# Side-chain choices in an antibody against thioredoxin

The target is thioredoxin from Roseimicrobium: MITITDANFEAEVSDSSLPVIVDVWGDHCGSCRAMEPVLKQIATEREGQLKLCKLNLYDAPATGLRFNIRALPTFLFFKEGELVGRHSGTISKDGLLRVGGLL

The starting antibody Fv, with each chain numbered sequentially: VH: EVQLVQSGAEVKKPGASVKVSCKASGYTFTDHALSWVRQAPGQRLEWMGYIDPENGETKYNEKFTGRVTITRDTSASTAYMELSSLRSEDTAVYYCARDLFPVIDEDDTVFDYWGQGTLVTVSS VL: DIQMTQSPSSLSASVGDRVTITCRASQDVGPLLNWYQQKPGKAPKLLLYYAKHLQSGVPSRFSGSGSGTDYTLTISSLQPEDFATYFCQQGLSDPPTFGGGTKVEIK

Co-folded model of the target and the binder:
Amino acid sequence: MITITDANFEAEVSDSSLPVIVDVWGDHCGSCRAMEPVLKQIATEREGQLKLCKLNLYDAPATGLRFNIRALPTFLFFKEGELVGRHSGTISKDGLLRVGGLL
Amino acid sequence: EVQLVQSGAEVKKPGASVKVSCKASGYTFTDHALSWVRQAPGQRLEWMGYIDPENGETKYNEKFTGRVTITRDTSASTAYMELSSLRSEDTAVYYCARDLFPVIDEDDTVFDYWGQGTLVTVSS
Amino acid sequence: DIQMTQSPSSLSASVGDRVTITCRASQDVGPLLNWYQQKPGKAPKLLLYYAKHLQSGVPSRFSGSGSGTDYTLTISSLQPEDFATYFCQQGLSDPPTFGGGTKVEIK
């Protein structure tokens, strides 16, 4: 999984030829940790089909403000640089992929 | 530009109440929580409570529970803090302060803009 | 409540000096630690948030570091306008709490 910062967001997300899932997380978030196995499973199963990224809200505050992040975890879904979906909180693997239109 | 302009200095007697106003401009008033923070002479800053201007929800420091009431008037883009049953140890400068980020479900407090402060003097 | 301890409580320095101020929290707050500057008779001004991120309009001579319970504010080359009191503040939990301050005075 690729780490997103305020500096590389455009290159990794906006310019991506693949659909992108951005996991917005933070240091004191237990439910963010609970989602890590789900995201690793998606990353393995969908290699070459989608890009999984992680964004620490406290390392990327400008990006957090841009997307109005109000809860953790928040998953942002991008296709061709456009935000096409979002979900806040824990969710099943299939639920997450369904929100992104990736099933 | 973001500005927080507070009402002027107050002189009060013990047992009275004071109400300080904080008028916001340069941003969407309902997008940011507003806190009240005081500083007694020579003392550290002390958070009193906040209001979410969107829904009027408040939270108070338990030290002040029962004496502090925070309100807002969204049409005037103004928040108010009322402190009752004043004592001499309530002599302080009272600030309003804006949270940097939009209203957040979890605690995550950063005060990016501050009012100029309102001196409240409590003396007999 | 999370206690915030600053050191030193005061220091004397000359223009051009490198100044280092420390802040210790009674528990892990990282990186939800902010720094403010306050001049006499004025409101605090945000310098840094989330330990290291510079607020808009703050000069790059200010920097922050640290994690967990221990944080540092550094002024790389002290300027005449930097003589002030500096406060840390944890933003992890309510009530947000402030350090006792560090007064930076002209030598």

However plausible they seem, all structures and binding effects here are computed predictions, not measurements.

## 1. Heavy-chain L100W + light-chain D28S

L100 in CDR-H3 grazes target L65, and D28 in CDR-L1 grazes target H28. Do such light contacts leave room for change?

The variant ranks far lower, with no reliable pose. Tryptophan's bulk or the lost charge could be responsible.

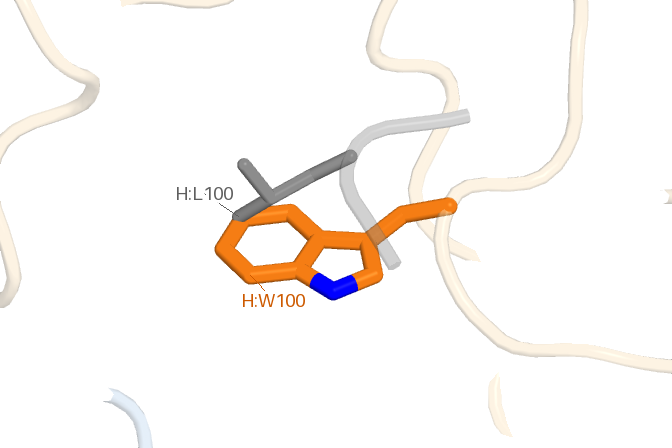
Heavy-chain L100W, old side chain gray and new orange, with no target residue (blue in other close-ups) near enough to draw. The close-ups each come from a single predicted structure, whose polar contacts are dashed; some don't hold up in repeat predictions, and the text doesn't count them.

## 2. Heavy-chain D107Y + light-chain G30F

D107 in CDR-H3 has no lasting target contact, while the backbone of G30 in CDR-L1 hydrogen-bonds to target H28. What do two aromatic rings bring?

Predicted binding is weaker, and the pose becomes uncertain. The light-chain loop may depend on glycine's small size or flexibility.

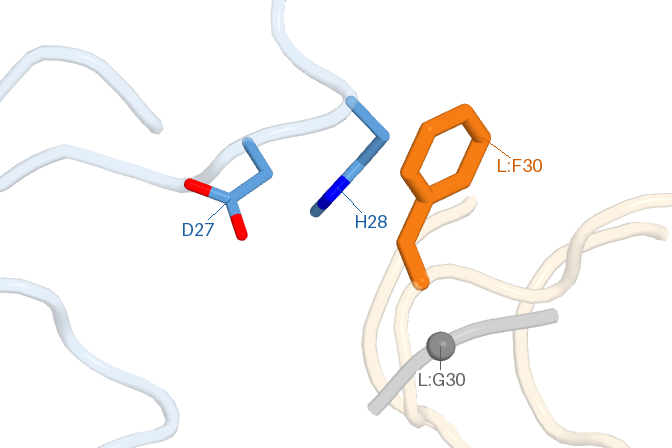
Light-chain G30F with target D27 and H28.

## 3. Heavy-chain V103L + T109R

In CDR-H3, V103 brushes target R70 and T109 makes no steady contact. How do longer side chains fare?

This variant ranks higher and becomes the current lead. L103 packs against target L57, I69 and R70, while R109 still finds no regular partner. Leucine's reach into a hydrophobic patch is the likelier explanation, though neither replacement is tested alone.

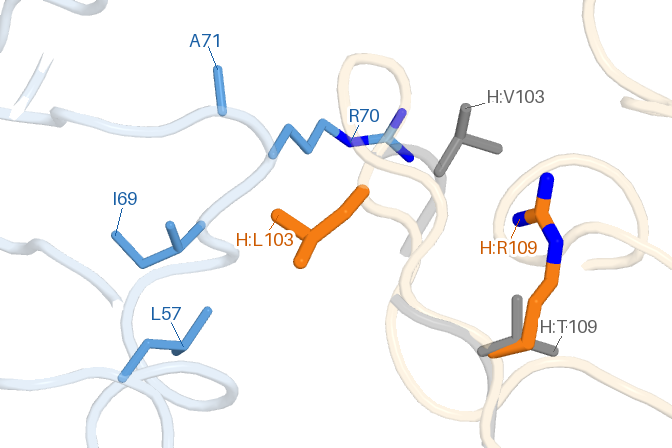
Heavy-chain V103L + T109R, designs superimposed, with target L57, I69, R70 and A71.

## 4. Heavy-chain L103I + light-chain G30I

L103 rests on target L57, I69 and R70, and G30 bonds to target H28. Can isoleucine serve at both sites?

The pair is predicted to destabilize the complex greatly, leaving no dependable pose. Isoleucine branches next to the backbone, which could alter the fit at 103 or crowd the loop at 30.

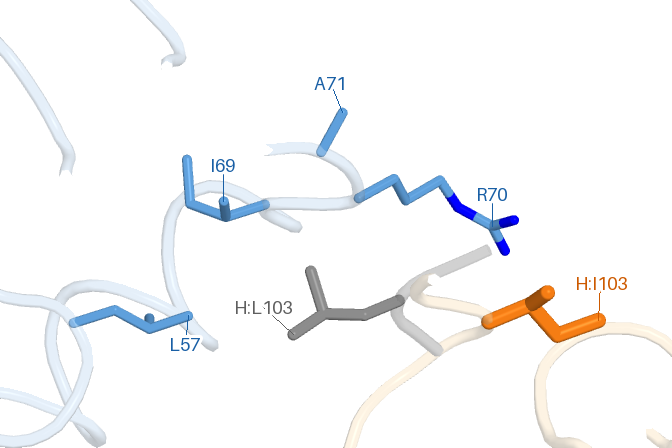
Heavy-chain L103I, overlaid on the earlier pose, with target L57, I69, R70 and A71.

## 5. Heavy-chain D105E + light-chain Y50D

D105 in CDR-H3 now just skims target R70 and A71. Y50 in CDR-L2 lies against target Y58 and P61, in a helical region. Do these acidic replacements suit their surroundings?

Predicted binding is much weaker, with no clear pose. Trading a ring for a charge on a largely nonpolar surface is the more obvious suspect.

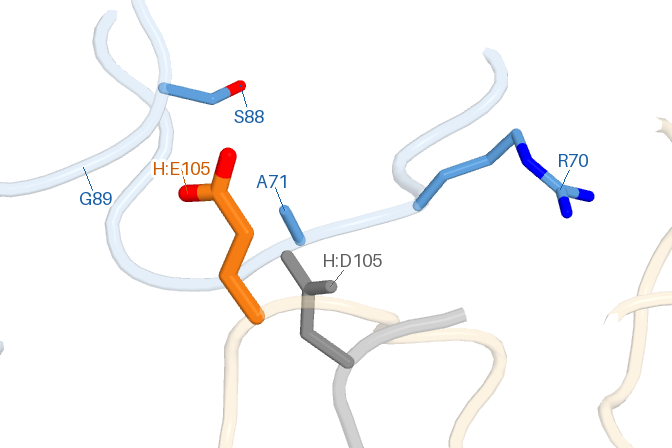
Heavy-chain D105E with target R70, A71, S88 and G89.

## 6. Light-chain P31Y

P31 in CDR-L1 packs against target D27 and Y58. What happens with a larger ring?

The variant ranks far lower and cannot be placed confidently. Proline probably supplies both a compact fit and a backbone constraint that tyrosine lacks.

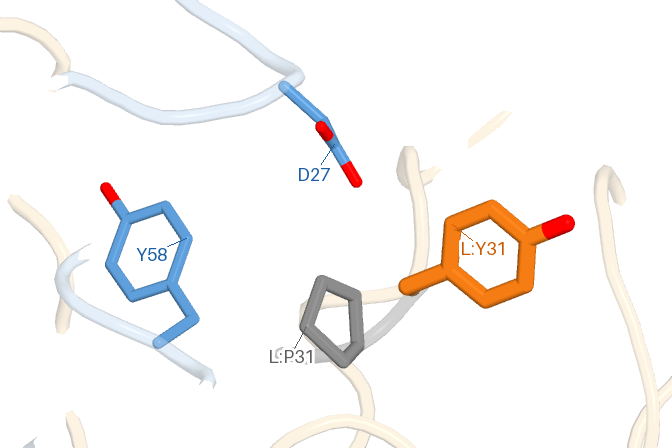
Light-chain P31Y with target D27 and Y58.

## 7. Light-chain G30F + Y49F

G30 bonds to target H28, and framework residue Y49 touches target P61. How does phenylalanine do in both places?

The pair is predicted to diminish binding. Both contacts survive, but light-chain P31 loses target D27. Bulk at 30 may nudge its neighbor aside, although the missing hydroxyl at 49 could also matter.

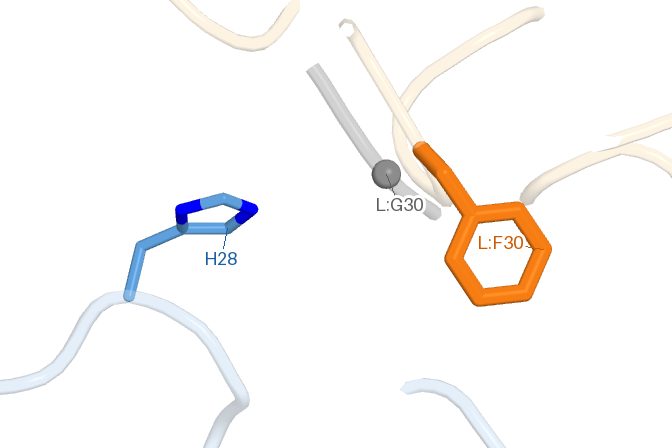
Light-chain G30F with target H28.

## 8. Heavy-chain L103Q + light-chain P31R

L103 contacts target L57, I69 and R70, while P31 contacts target D27 and Y58. Can polar side chains take over?

This variant ranks far lower, with no trustworthy pose. Although arginine could in principle pair with target D27, the loss of nonpolar packing or proline's rigidity may count for more.

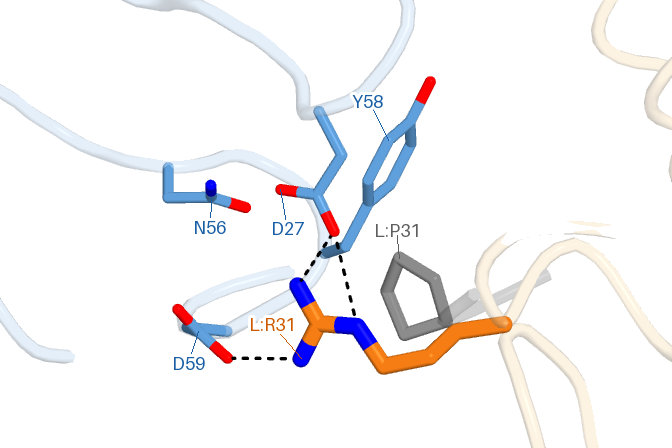
Light-chain P31R with target D27, N56, Y58 and D59.

## 9. Heavy-chain F101H + light-chain L92F

F101 in CDR-H3 covers target L57, P61 and L65, and L92 in CDR-L3 meets target H28. What comes of changing one ring and adding another?

Predicted binding is weaker. F92 keeps its contact, but H101 only grazes target L57, L65 and I69. The smaller, more polar histidine probably covers this hydrophobic surface less well.

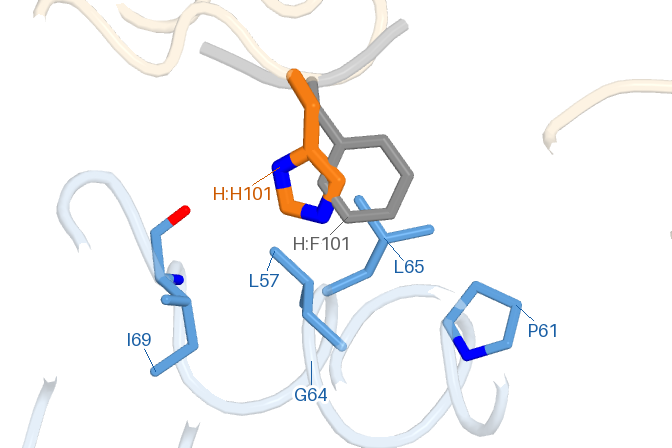
Heavy-chain F101H with target L57, P61, G64, L65 and I69.

## 10. Heavy-chain P102N

P102 in CDR-H3 leans on target R70. What does removing this proline do?

It is predicted to stabilize the complex, and the variant becomes the current lead. N102 keeps the packing and adds a hydrogen bond from its backbone to R70, though heavy-chain F101 loses target P61. A freer backbone, now carrying the amide hydrogen that proline lacks, may explain the gain.

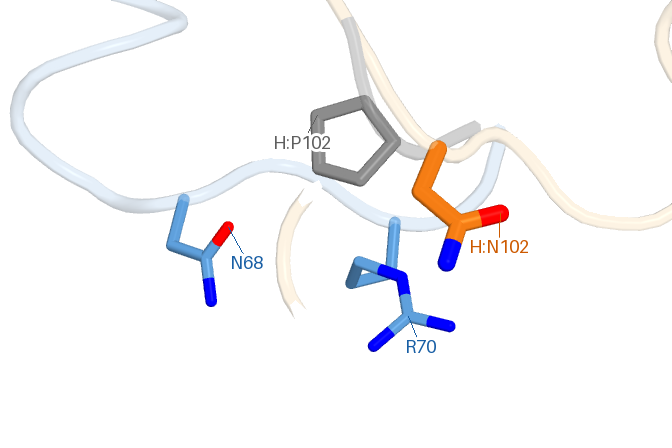
Heavy-chain P102N with target N68 and R70.

## 11. Light-chain Y50D

Y50 sits against target Y58 and P61. How does aspartate fare here on its own?

The variant ranks far lower and has no convincing pose. This replacement is therefore costly by itself, probably because a short, charged side chain cannot cover those two rings.

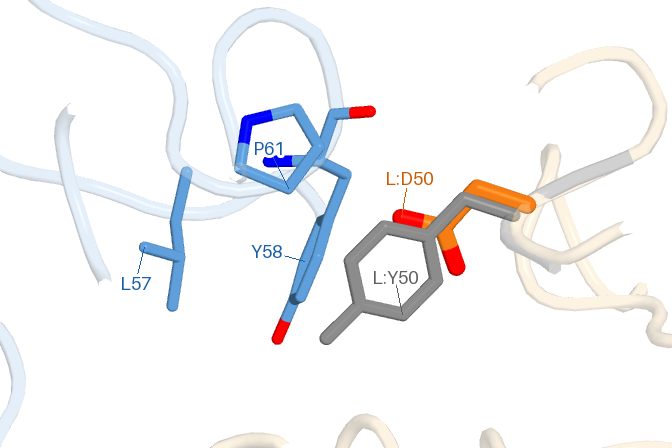
Light-chain Y50D, overlaid on the earlier pose, with target L57, Y58 and P61.

## 12. Heavy-chain I104V + light-chain Y50Q

I104 in CDR-H3 shares a backbone-to-backbone hydrogen bond with target R70, and Y50 contacts target Y58 and P61. Will smaller, uncharged residues do?

Predicted binding is much weaker. V104 keeps the bond and packs on R70, but Q50 loses P61. Target Y58 exchanges light-chain P31 and L32 for heavy-chain L100 and F101, suggesting that the interface shifts without the ring at 50.

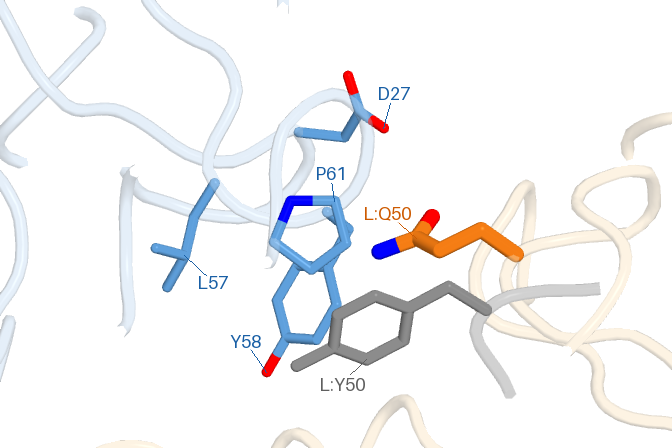
Light-chain Y50Q with target D27, L57, Y58 and P61.

## 13. Heavy-chain E54N + I104T

E54 in CDR-H2 forms a salt bridge with target R70, and I104 bonds to that residue's backbone. How much do these side chains matter?

The ranking is about unchanged, so the current lead stays. N54 only brushes R70, while T104 keeps the backbone bond and adds another to R70's backbone. The loss and gain may cancel, or both may be minor.

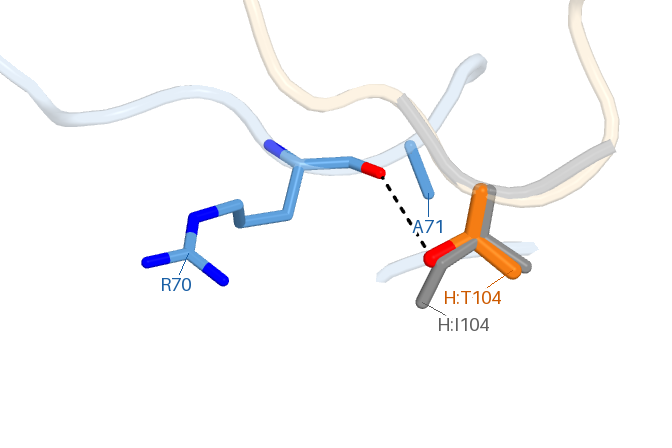
Heavy-chain I104T with target R70 and A71.

## 14. Heavy-chain E106F + light-chain Y49I

E106 in CDR-H3 lies against target L72, and Y49 against target P61. What do more hydrophobic residues offer?

Predicted binding stays about level, and the pair is not kept. F106 touches target C29 as well as L72, I49 retains P61, and light-chain K52 regains a salt bridge with target D59. The contacts do not explain why no gain follows.

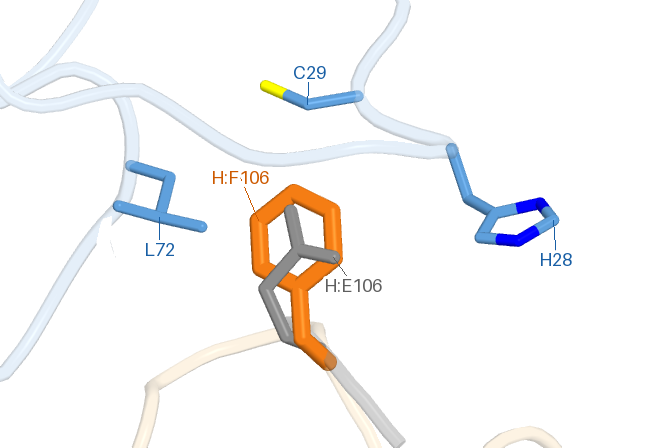
Heavy-chain E106F with target H28, C29 and L72.

## 15. Heavy-chain L103V + light-chain H53Q

L103 packs on target L57, I69 and R70. H53 in CDR-L2 hydrogen-bonds to the backbone of target Y58 and touches D59 and P61. Can valine and glutamine fill these roles?

They are predicted to diminish binding sharply, and no pose is reliable. Valine reached less far in the starting design but did allow a pose, so losing histidine's ring may contribute too.

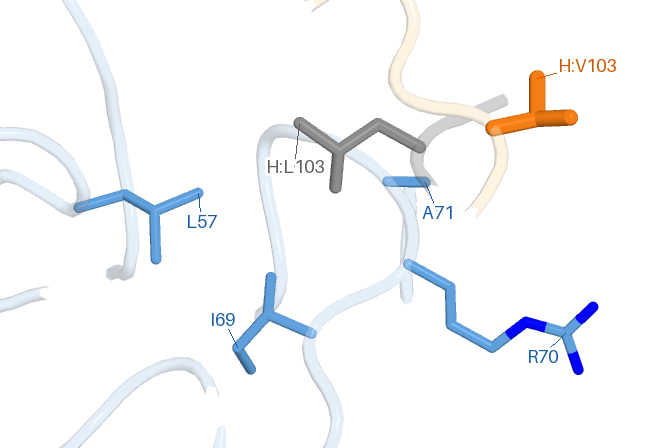
Heavy-chain L103V with target L57, I69, R70 and A71.

## 16. Light-chain P31V + H53D

Both residues meet target Y58, with P31 also touching D27 and H53 touching D59 and P61. How are valine and aspartate received?

The variant ranks far lower, its placement unresolved. Aspartate may be repelled by target D59, and valine lacks proline's backbone constraint.

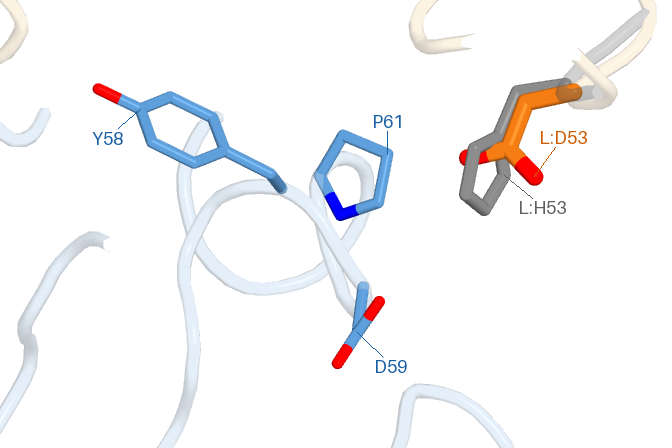
Light-chain H53D, overlaid on the earlier pose, with target Y58, D59 and P61.

## 17. Heavy-chain E106L + light-chain Y50W

E106 contacts target L72, and Y50 contacts target Y58 and P61. What do leucine and a broader ring change?

The pair is predicted to boost binding and becomes the current lead. L106 stays on L72, while W50 extends its contacts to target L57. Heavy-chain F101 trades target L57 and G64 for P61, and light-chain K52 again pairs with target D59. Wider aromatic coverage and a nonpolar partner for L72 could both help.

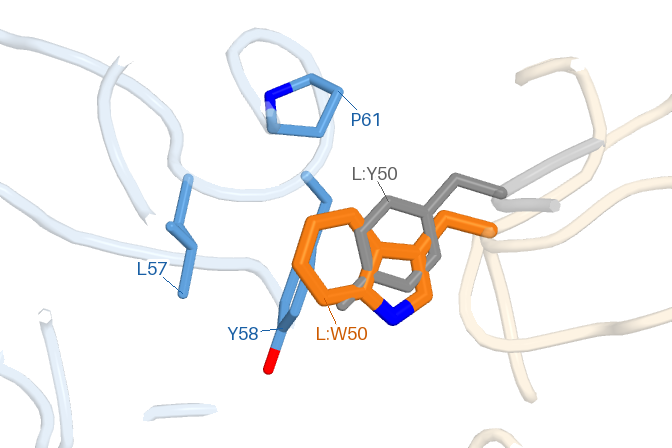
Light-chain Y50W with target L57, Y58 and P61.

## 18. Heavy-chain L100M + light-chain V29H

L100 lightly touches target L65, as V29 in CDR-L1 does target H28. Are these marginal positions free to vary?

The replacements are predicted to destabilize the complex substantially. Both contacts remain faint and do not explain the drop, which might arise from disturbed packing within the antibody.

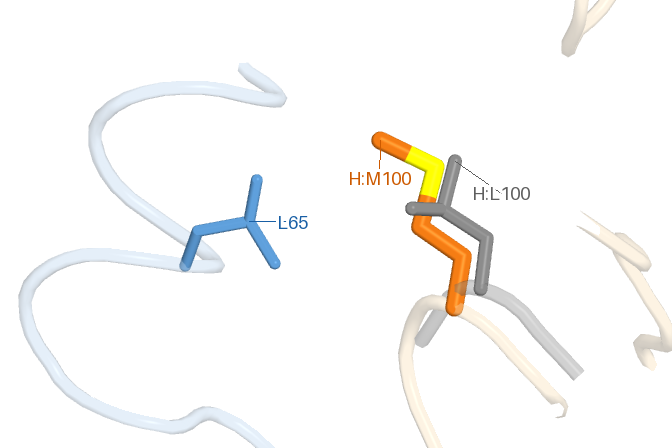
Heavy-chain L100M with target L65.

## What this target asks of a binder

The best design carries heavy-chain P102N + V103L + E106L + T109R and light-chain Y50W. It ranks far higher than the start, with moderate confidence in its predicted interface.

Its sequence is: VH: EVQLVQSGAEVKKPGASVKVSCKASGYTFTDHALSWVRQAPGQRLEWMGYIDPENGETKYNEKFTGRVTITRDTSASTAYMELSSLRSEDTAVYYCARDLFNLIDLDDRVFDYWGQGTLVTVSS VL: DIQMTQSPSSLSASVGDRVTITCRASQDVGPLLNWYQQKPGKAPKLLLYWAKHLQSGVPSRFSGSGSGTDYTLTISSLQPEDFATYFCQQGLSDPPTFGGGTKVEIK

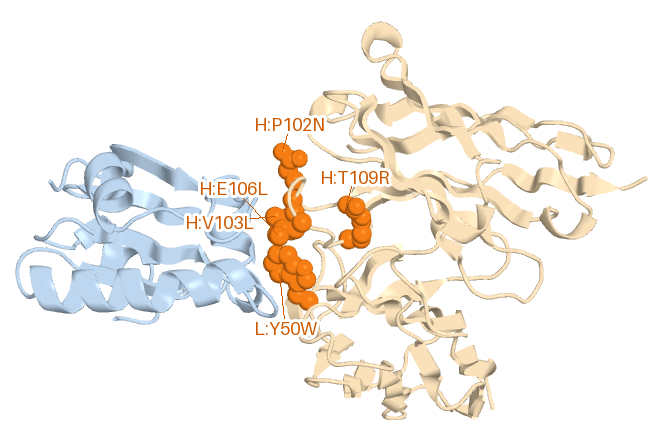
The final complex, target pale blue and binder pale orange, with side chains that differ from the start as orange spheres.

The predictions favor aromatic and nonpolar cover for the target's helical L57, Y58, P61 and L65. Light-chain W50 and heavy-chain F101 provide it, supported by light-chain L32 and Y49. Beside them, light-chain H53 bonds to target Y58's backbone, and the positive light-chain K52 pairs with target D59.

Along the target loop from I69 to L72, they favor leucine at heavy-chain 103, which also reaches target L57, and asparagine over proline at heavy-chain 102. Leucine at heavy-chain 106 is a chemical match for target L72, though its own contribution is not isolated. Near target D27 and H28, compact light-chain G30 and P31 are preferred.

The clearest replacements to avoid are aspartate at light-chain 50 and tyrosine at light-chain 31, each costly alone. Paired replacements also caution against bulk at light-chain 30, losing light-chain H53, polar residues at heavy-chain 101 or 103, and assuming that a position with little target contact is free to change.